# Shaping a helical minibinder for a PadR regulator

The starting design is a 72-residue minibinder that lays two helices against a PadR N-terminal domain-containing transcription regulator from Bacillota.

Target sequence: MEDRFAQQLKKGVLEMLVLKLICEKPAYGYELLSELKKSSQGRFCLKEGTLYPILYRLEDDGMIRSQWSTGEGRTAPKKIYEATDAGQAENLRRQRVWREFDDTVNAFLQGGRES

Starting binder: LTMEDILEFMMRVDKEMHEEYRKFKKLIEEAEDEEESEKIEEKMEKYFDGPDKVMQEAFEKMMKQLEEEEAQ

Predicted structure:
């Protein structure tokens, strides 16, 4: 069971991580769930209920687009997501903002390091 | 009934879910405080918990109908 503070921290960064993954290569929703879990060593176990609002928001904001794809045989059609040019630029911008934020927080916690 | 018909149905379901997301977003933006906003977010997450399952169930139902039509 994860505590509320940890959940709030994850909530603030999940969209950035999702956008980054889509910017690296086109992906299906299930691949995003799997990769978030794998790359975080199990710390980001997202449910679909958390992921799909993120995807709709990114699409509405023009950061990603989606297309329907059919799998092999009679498997259900699934959406594949890919980044727009605006999404690629926003990905880099958000990572810069995060890096500056992270440096600031660490400086505070370590008692006045140069930042 | 074709795979194209199944695709069109699933696209309609997705469009409806996308519209529901926008309704939740508006409610969250209009919330009076963080407590209300968090409650609405929880409802949104529960609504979206399992969209692949909903799509898969719809797909399986349509495939069963197709098999029944082919058996005539």

The binder's first helix runs from the target's Trp68 and Pro77, past Lys79, to Tyr56 and Asp60. Its second helix forms salt bridges with the target's Arg4 and Lys11, crosses the helical surface from Glu48 to Tyr56, and ends beside the loop from Arg74 to Pro77.

All structures and outcomes here are computed, and none has been confirmed by experiment. Substitutions are always in the binder, and each variant is made from and compared with the reference, the best design so far.

## Along the second helix

Q: Is predicted binding to the target preserved in the Asp49Glu + Met63Leu variant?

A: Preserved and improved, so both substitutions enter the reference. Glu49 only grazes the target's Glu48 and Gly49, much as aspartate did, and Leu63 takes over methionine's place against the target's Arg74. The binder's Met3 now reaches Arg74 too. A snugger fit around that arginine may help, but neither substitution can be credited alone.

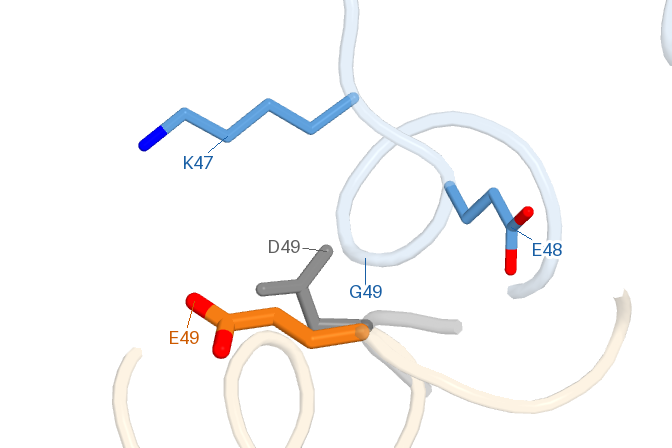
Asp49Glu beside the target's Lys47, Glu48 and Gly49, with the old side chain gray, the new one orange and target residues blue. In every panel, a dashed line is a polar contact in that particular model; a bond that most other predictions lack is treated as absent in the text.

Q: Is modelled binding preserved, improved, or reduced following Glu38Asp?

A: Preserved, and the reference stays. The shorter acid trades a salt bridge with the target's Arg4 for one with Lys11, and either partner appears to serve.

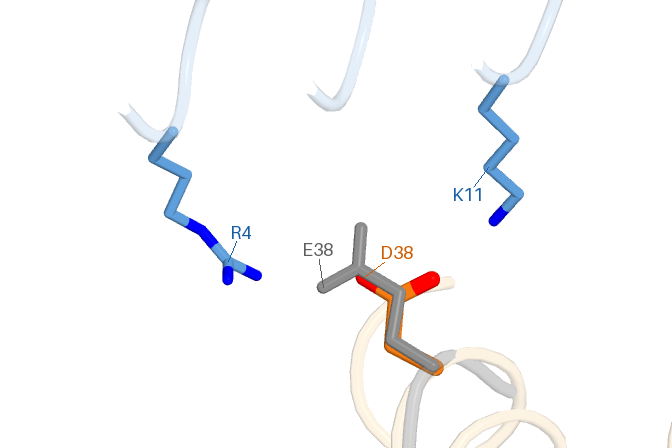
Glu38Asp with the target's Arg4 and Lys11.

## The face from Trp68 to Pro53

Q: Is the Met11Glu variant predicted to be a stronger binder?

A: No, a weaker one. Met11 rests against the target's Trp68, whereas glutamate hydrogen-bonds to it. The binder's Gln56 and Phe59 gain loop contacts, but its Met3, Leu7 and Met10 lose touch with the target's Arg74, Trp68 and Pro77, respectively. In this setting, the new contacts seem not to repay the looser packing of the first helix.

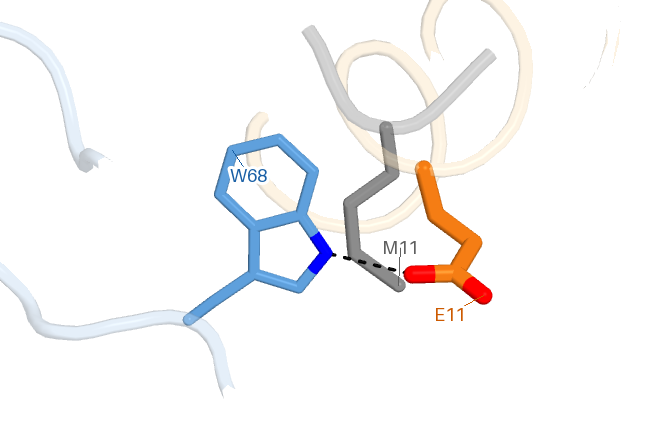
Met11Glu beside the target's Trp68.

Q: Is predicted binding preserved in the Tyr21Asp + Glu49Met variant?

A: No, it's reduced. Tyr21 lies across the target's Pro53, Tyr56 and Arg57. Aspartate still meets the first two and forms a salt bridge with Arg57, while Met49 stays as peripheral as glutamate was. Putting a short, charged group against the proline and tyrosine rings may cost more than the bridge returns, though Met49 could contribute.

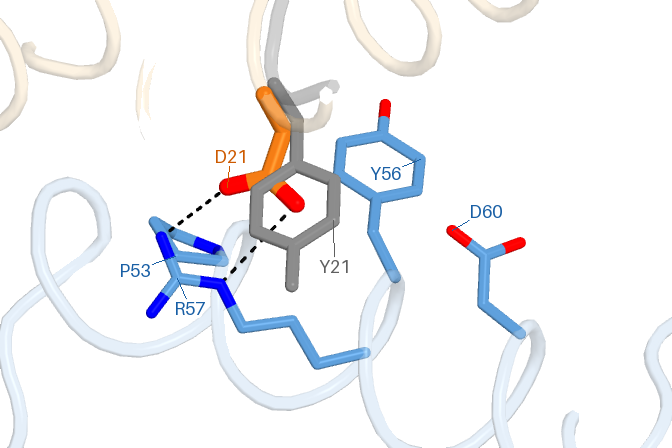
Tyr21Asp among the target's Pro53, Tyr56, Arg57 and Asp60.

Q: Is computed binding preserved, improved, or reduced following Phe48Pro + Glu70Asp?

A: Greatly reduced. The binder's Phe48 spans the target's Gly49, Tyr52, Pro53 and Tyr56, but proline gives up that whole surface and only brushes the target's Glu48. Asp70 keeps the salt bridge to the target's Arg74. Phe48Pro is therefore the likelier cause, since it removes a central ring and places a helix-breaking residue within the second helix.

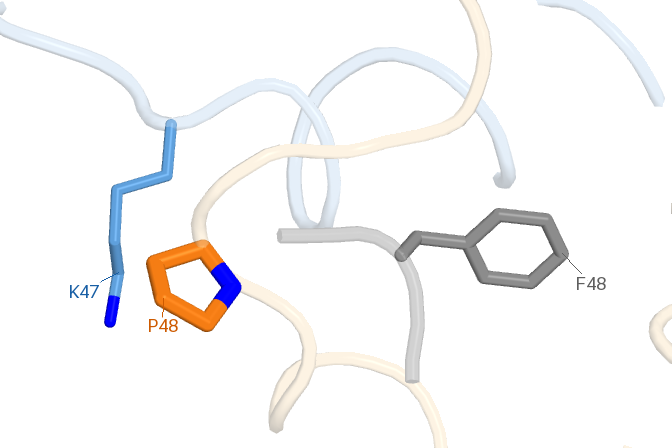
Phe48Pro near the target's Lys47, with the old binder laid onto the new pose.

Q: Is the Asp14Ser + Leu66Tyr variant expected to be a stronger binder?

A: No, it's weaker. The binder's Asp14 lies against the target's Trp68, hydrogen-bonds to Tyr56 and forms a salt bridge with Lys79. Serine keeps the Trp68 contact and hydrogen-bonds to Lys79, but loses the charge pairing and the Tyr56 bond. Tyr66 makes no lasting contact, where leucine only skimmed the target's Arg74. The thinner polar network is the more plausible explanation, although the substitutions are not separated.

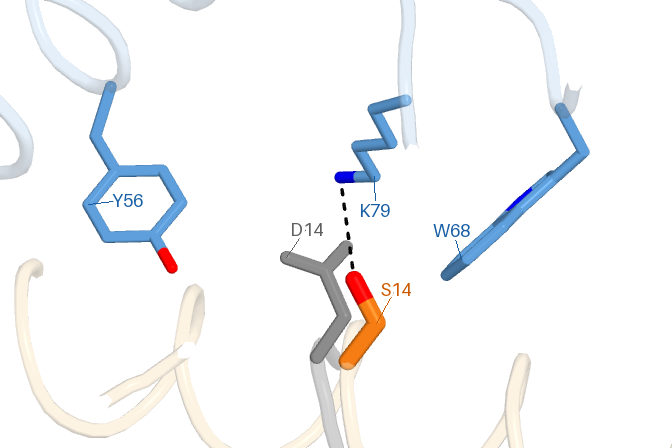
Asp14Ser with the target's Tyr56, Trp68 and Lys79.

Q: Is modelled binding preserved in the Met11Phe variant?

A: No, it's reduced. Phenylalanine still contacts the target's Trp68. Elsewhere, the binder's Met3 leaves the target's Arg74, and its Glu67 pairs with that arginine. These changes do not clearly explain the loss; perhaps a rigid ring fits here less easily than flexible methionine.

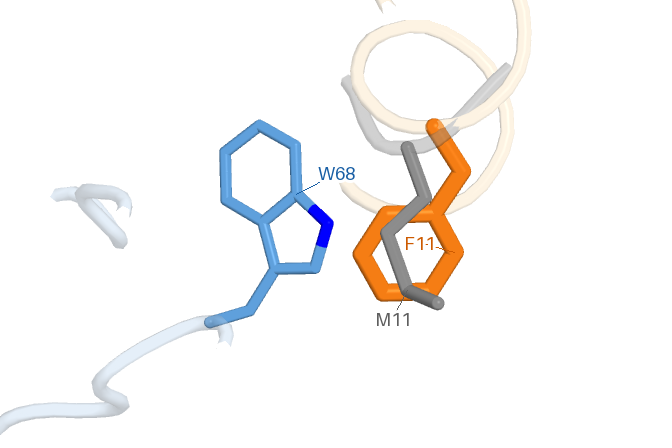
Met11Phe beside the target's Trp68.

Q: Is predicted binding preserved, improved, or reduced following Met11Asn + Phe59Leu?

A: Reduced. Asn11 replaces packing against the target's Trp68 with a hydrogen bond. Leu59 retains the target's Ala76 and Pro77 but no longer reaches Thr75. The binder's Ile6 gains contact with Pro77, while its Met10 loses Pro77 and its Met3 loses Arg74. Both substitutions shrink the nonpolar surface on offer, so either or both may be responsible.

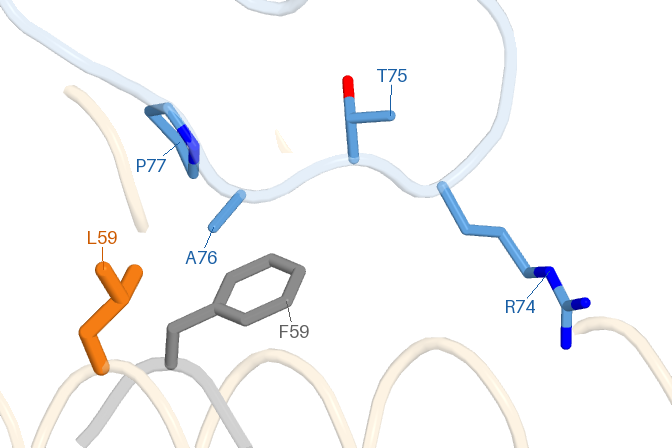
Phe59Leu along the target's Arg74, Thr75, Ala76 and Pro77.

Q: Is the Asp14Leu + Glu67Trp variant a stronger binder in the model?

A: No, it's far weaker. Leu14 touches the target's Trp68 but cannot bond to Tyr56 or pair with Lys79. Trp67 settles against the target's Arg74, which glutamate hardly reached, yet the binder's Met3, Leu7 and Met10 all lose contacts. Serine at position 14 keeps a polar link and accompanies a smaller loss, suggesting that this site wants polar partners, ideally an acid. Both variants carry a second substitution, so this remains an inference.

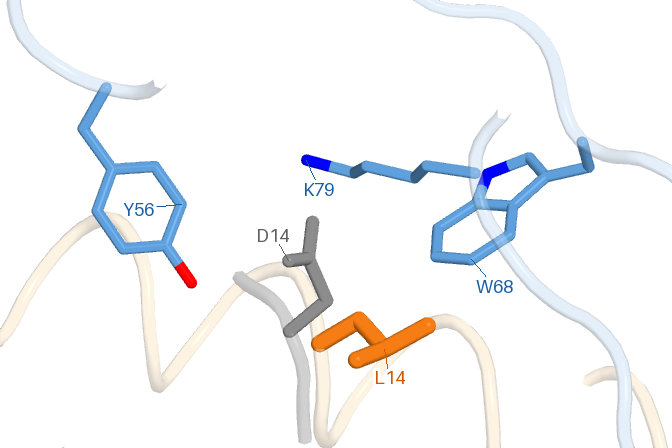
Asp14Leu with the target's Tyr56, Trp68 and Lys79.

## Around Lys11, Arg74 and the Tyr52 helix

Q: Is computed binding preserved in the Glu41Asn variant?

A: Yes, essentially preserved, and the reference stays. Asparagine gives up the salt bridge to the target's Lys11 and only just reaches it. The bridge may be worth little because water competes well for charges at the edge of an interface.

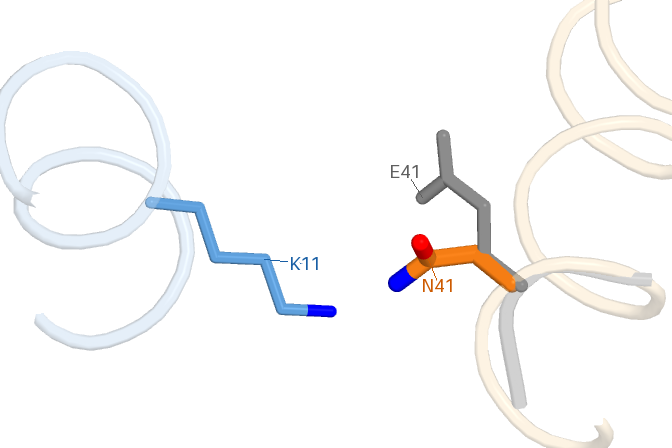
Glu41Asn near the target's Lys11.

Q: Is expected binding preserved, improved, or reduced following Asp52Tyr + Glu70Gln?

A: Reduced. The binder's Asp52 hydrogen-bonds to the target's Tyr52 while sitting close to the like-charged Glu48. Tyrosine removes that repulsion and still touches the target's Tyr52, but the hydrogen bond goes, as does the contact between the binder's Phe48 and that ring. Gln70 also gives up the salt bridge to the target's Arg74. Crowding near Phe48, the lost bridge, or both could account for the result.

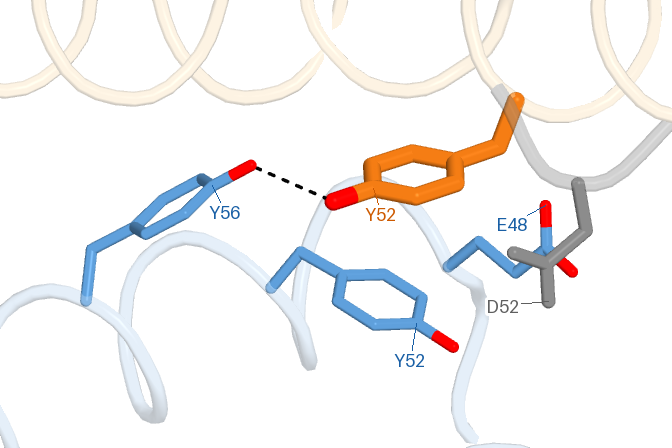
Asp52Tyr with the target's Glu48, Tyr52 and Tyr56.

Q: Is the Leu63Ile + Glu67Asn variant predicted to be a stronger binder?

A: No, it binds about as well, so neither substitution is kept. Ile63 leans on the target's Arg74 as leucine does, Asn67 turns a faint contact with it into a hydrogen bond, and the binder's Leu66 joins in. Extra contacts to this long, flexible side chain apparently add little.

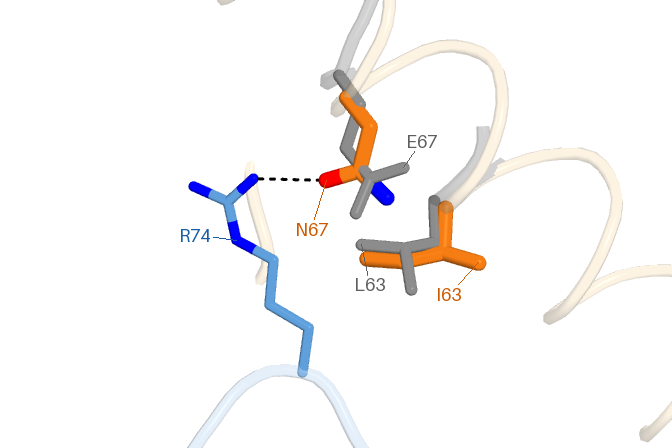
Leu63Ile + Glu67Asn around the target's Arg74.

Q: Is modelled binding preserved in the Tyr21Gln + Glu38Arg variant?

A: Yes, essentially preserved, leaving the reference unchanged. Gln21 keeps the target's Pro53 and Tyr56 but lets go of Arg57, and Arg38 loses the bridge to the target's Arg4. The binder's Met55 and Phe59 pick up the target's Trp68 and Arg74, respectively, which may compensate. A ring thus seems optional at position 21, where neutral glutamine may fit better than the shorter, charged aspartate.

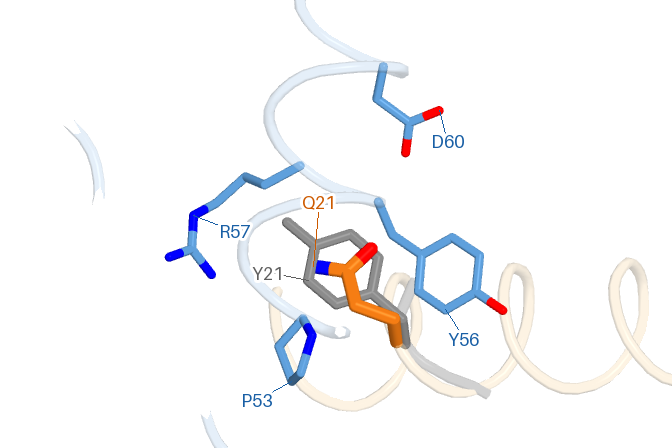
Tyr21Gln among the target's Pro53, Tyr56, Arg57 and Asp60.

Q: Is predicted binding preserved, improved, or reduced following Asp52Glu?

A: Preserved, and the reference keeps aspartate. Glutamate remains close to the target's Glu48 but loses its contact and hydrogen bond with the target's Tyr52. That bond looks dispensable, so its loss alone is unlikely to explain the Asp52Tyr + Glu70Gln result.

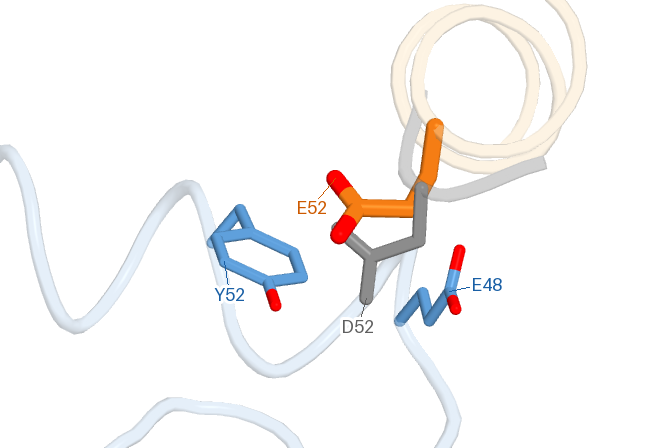
Asp52Glu with the target's Glu48 and Tyr52.

Q: Is the Glu41Thr variant expected to be a stronger binder?

A: No, it binds about as well and is not carried forward. Threonine makes no lasting contact with the target. Like asparagine before it, it suggests that the bridge to the target's Lys11 contributes little.

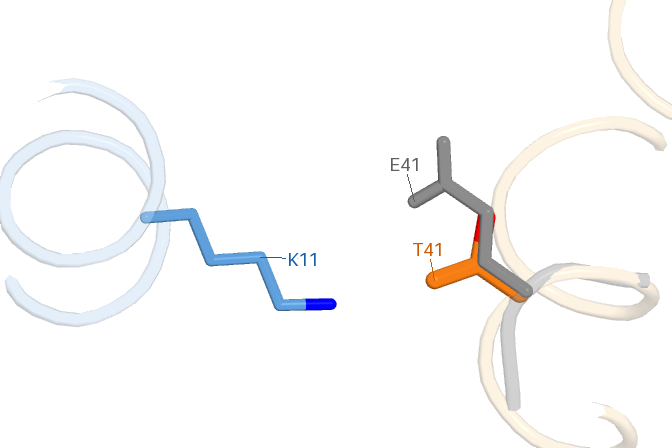
Glu41Thr near the target's Lys11.

Q: Is computed binding preserved in the Met44Phe variant?

A: No, it's sharply reduced. Both side chains sit against the target's Pro53, so the contacts do not explain the drop. One possibility is that the space suits a slender, flexible chain and cannot take a ring without strain.

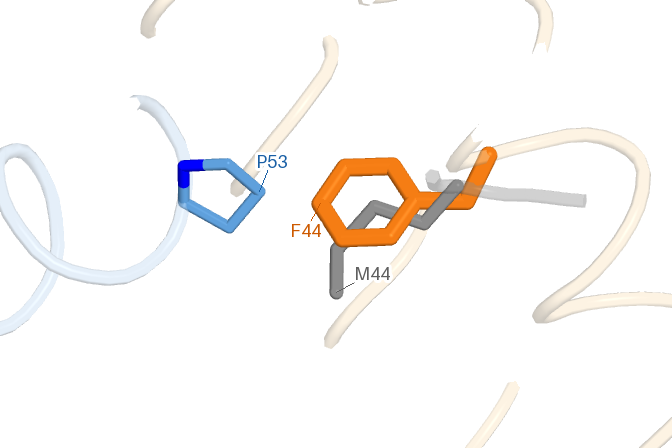
Met44Phe against the target's Pro53.

## The first helix at Trp68 and Pro77

Q: Is modelled binding preserved, improved, or reduced following Met10Phe?

A: Improved, and Phe10 enters the reference. Methionine touches the target's Trp68 and Pro77; phenylalanine keeps both and extends to Ala76. The binder's Ile6 also comes against Pro77. Aromatic rings pair well with tryptophan and proline, and this one probably covers the nonpolar patch between strand and loop more completely.

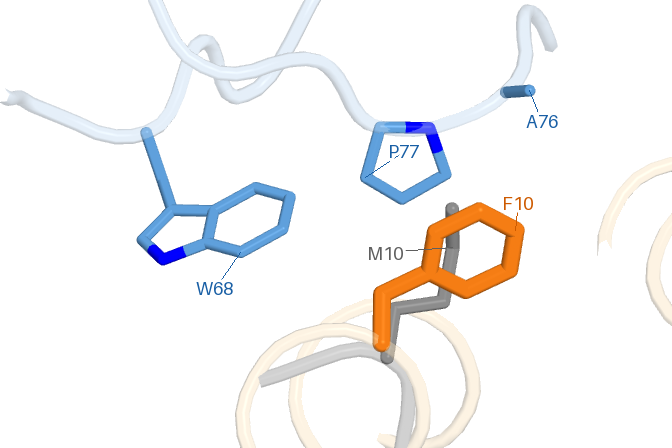
Met10Phe with the target's Trp68, Ala76 and Pro77.

Q: With Phe10 in place, is the Met11Glu variant predicted to be a stronger binder?

A: No, it binds about as well, and Met11 stays. Glutamate now rests against the target's Trp68 as methionine does, and the neighboring contacts that it disturbed earlier survive. Phe10 may steady this end of the helix enough to tolerate it. The cost of a substitution can depend on its neighbors.

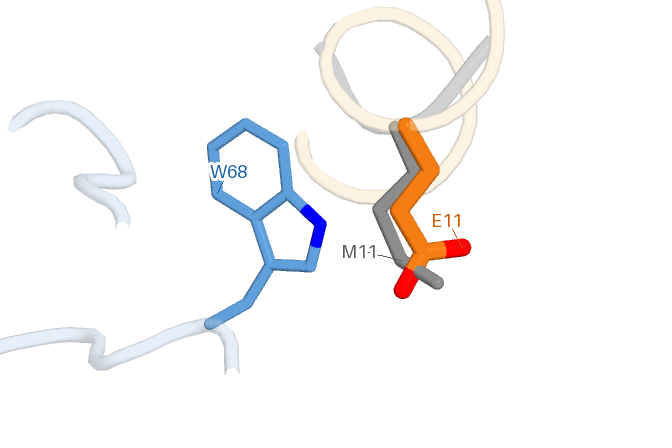
Met11Glu beside the target's Trp68.

## The interface as a whole

The best design carries Met10Phe + Asp49Glu + Met63Leu. It is predicted to bind far better than the starting design, with a confidently modelled interface.

Final binder: LTMEDILEFFMRVDKEMHEEYRKFKKLIEEAEDEEESEKIEEKMEKYFEGPDKVMQEAFEKMLKQLEEEEAQ

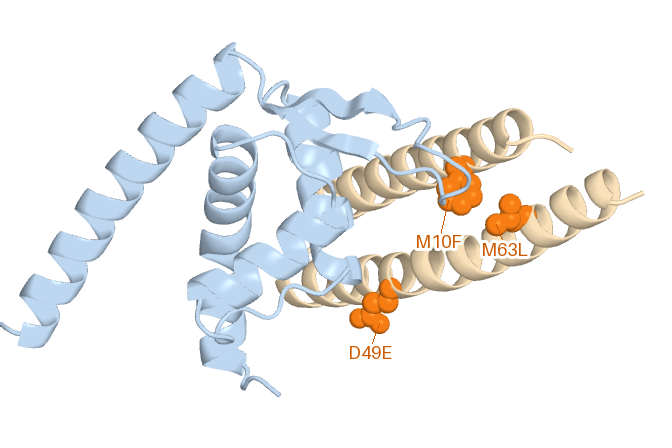
The final complex, with the target pale blue, the binder pale orange and side chains that differ from the start as orange spheres.

The predictions favor nonpolar cover over the target's Trp68, Ala76 and Pro77. Phenylalanine at binder position 10 is the clearest single gain, with Ile6, Leu7, Met11 and Phe59 around it. They also favor Asp14, which links the target's Tyr56 and Lys79, and Phe48 across the target's Tyr52, Pro53 and Tyr56, though the evidence for both comes from paired substitutions. Binder position 44 prefers methionine to phenylalanine, and leucine or isoleucine at 63 suits the target's Arg74.

The salt bridges from binder positions 38 and 41 appear optional, position 52 accepts either acid, and position 21 tolerates glutamine in the pair tested. The predictions argue against phenylalanine at 11 or 44, proline at 48 and loss of the acid at 14, and more tentatively against aspartate at 21 or tyrosine at 52. Polar residues at 11 call for caution, since glutamate is tolerated only alongside Phe10. Overall, they favor side chains sized to each nonpolar patch, with an acid facing the target's Lys79.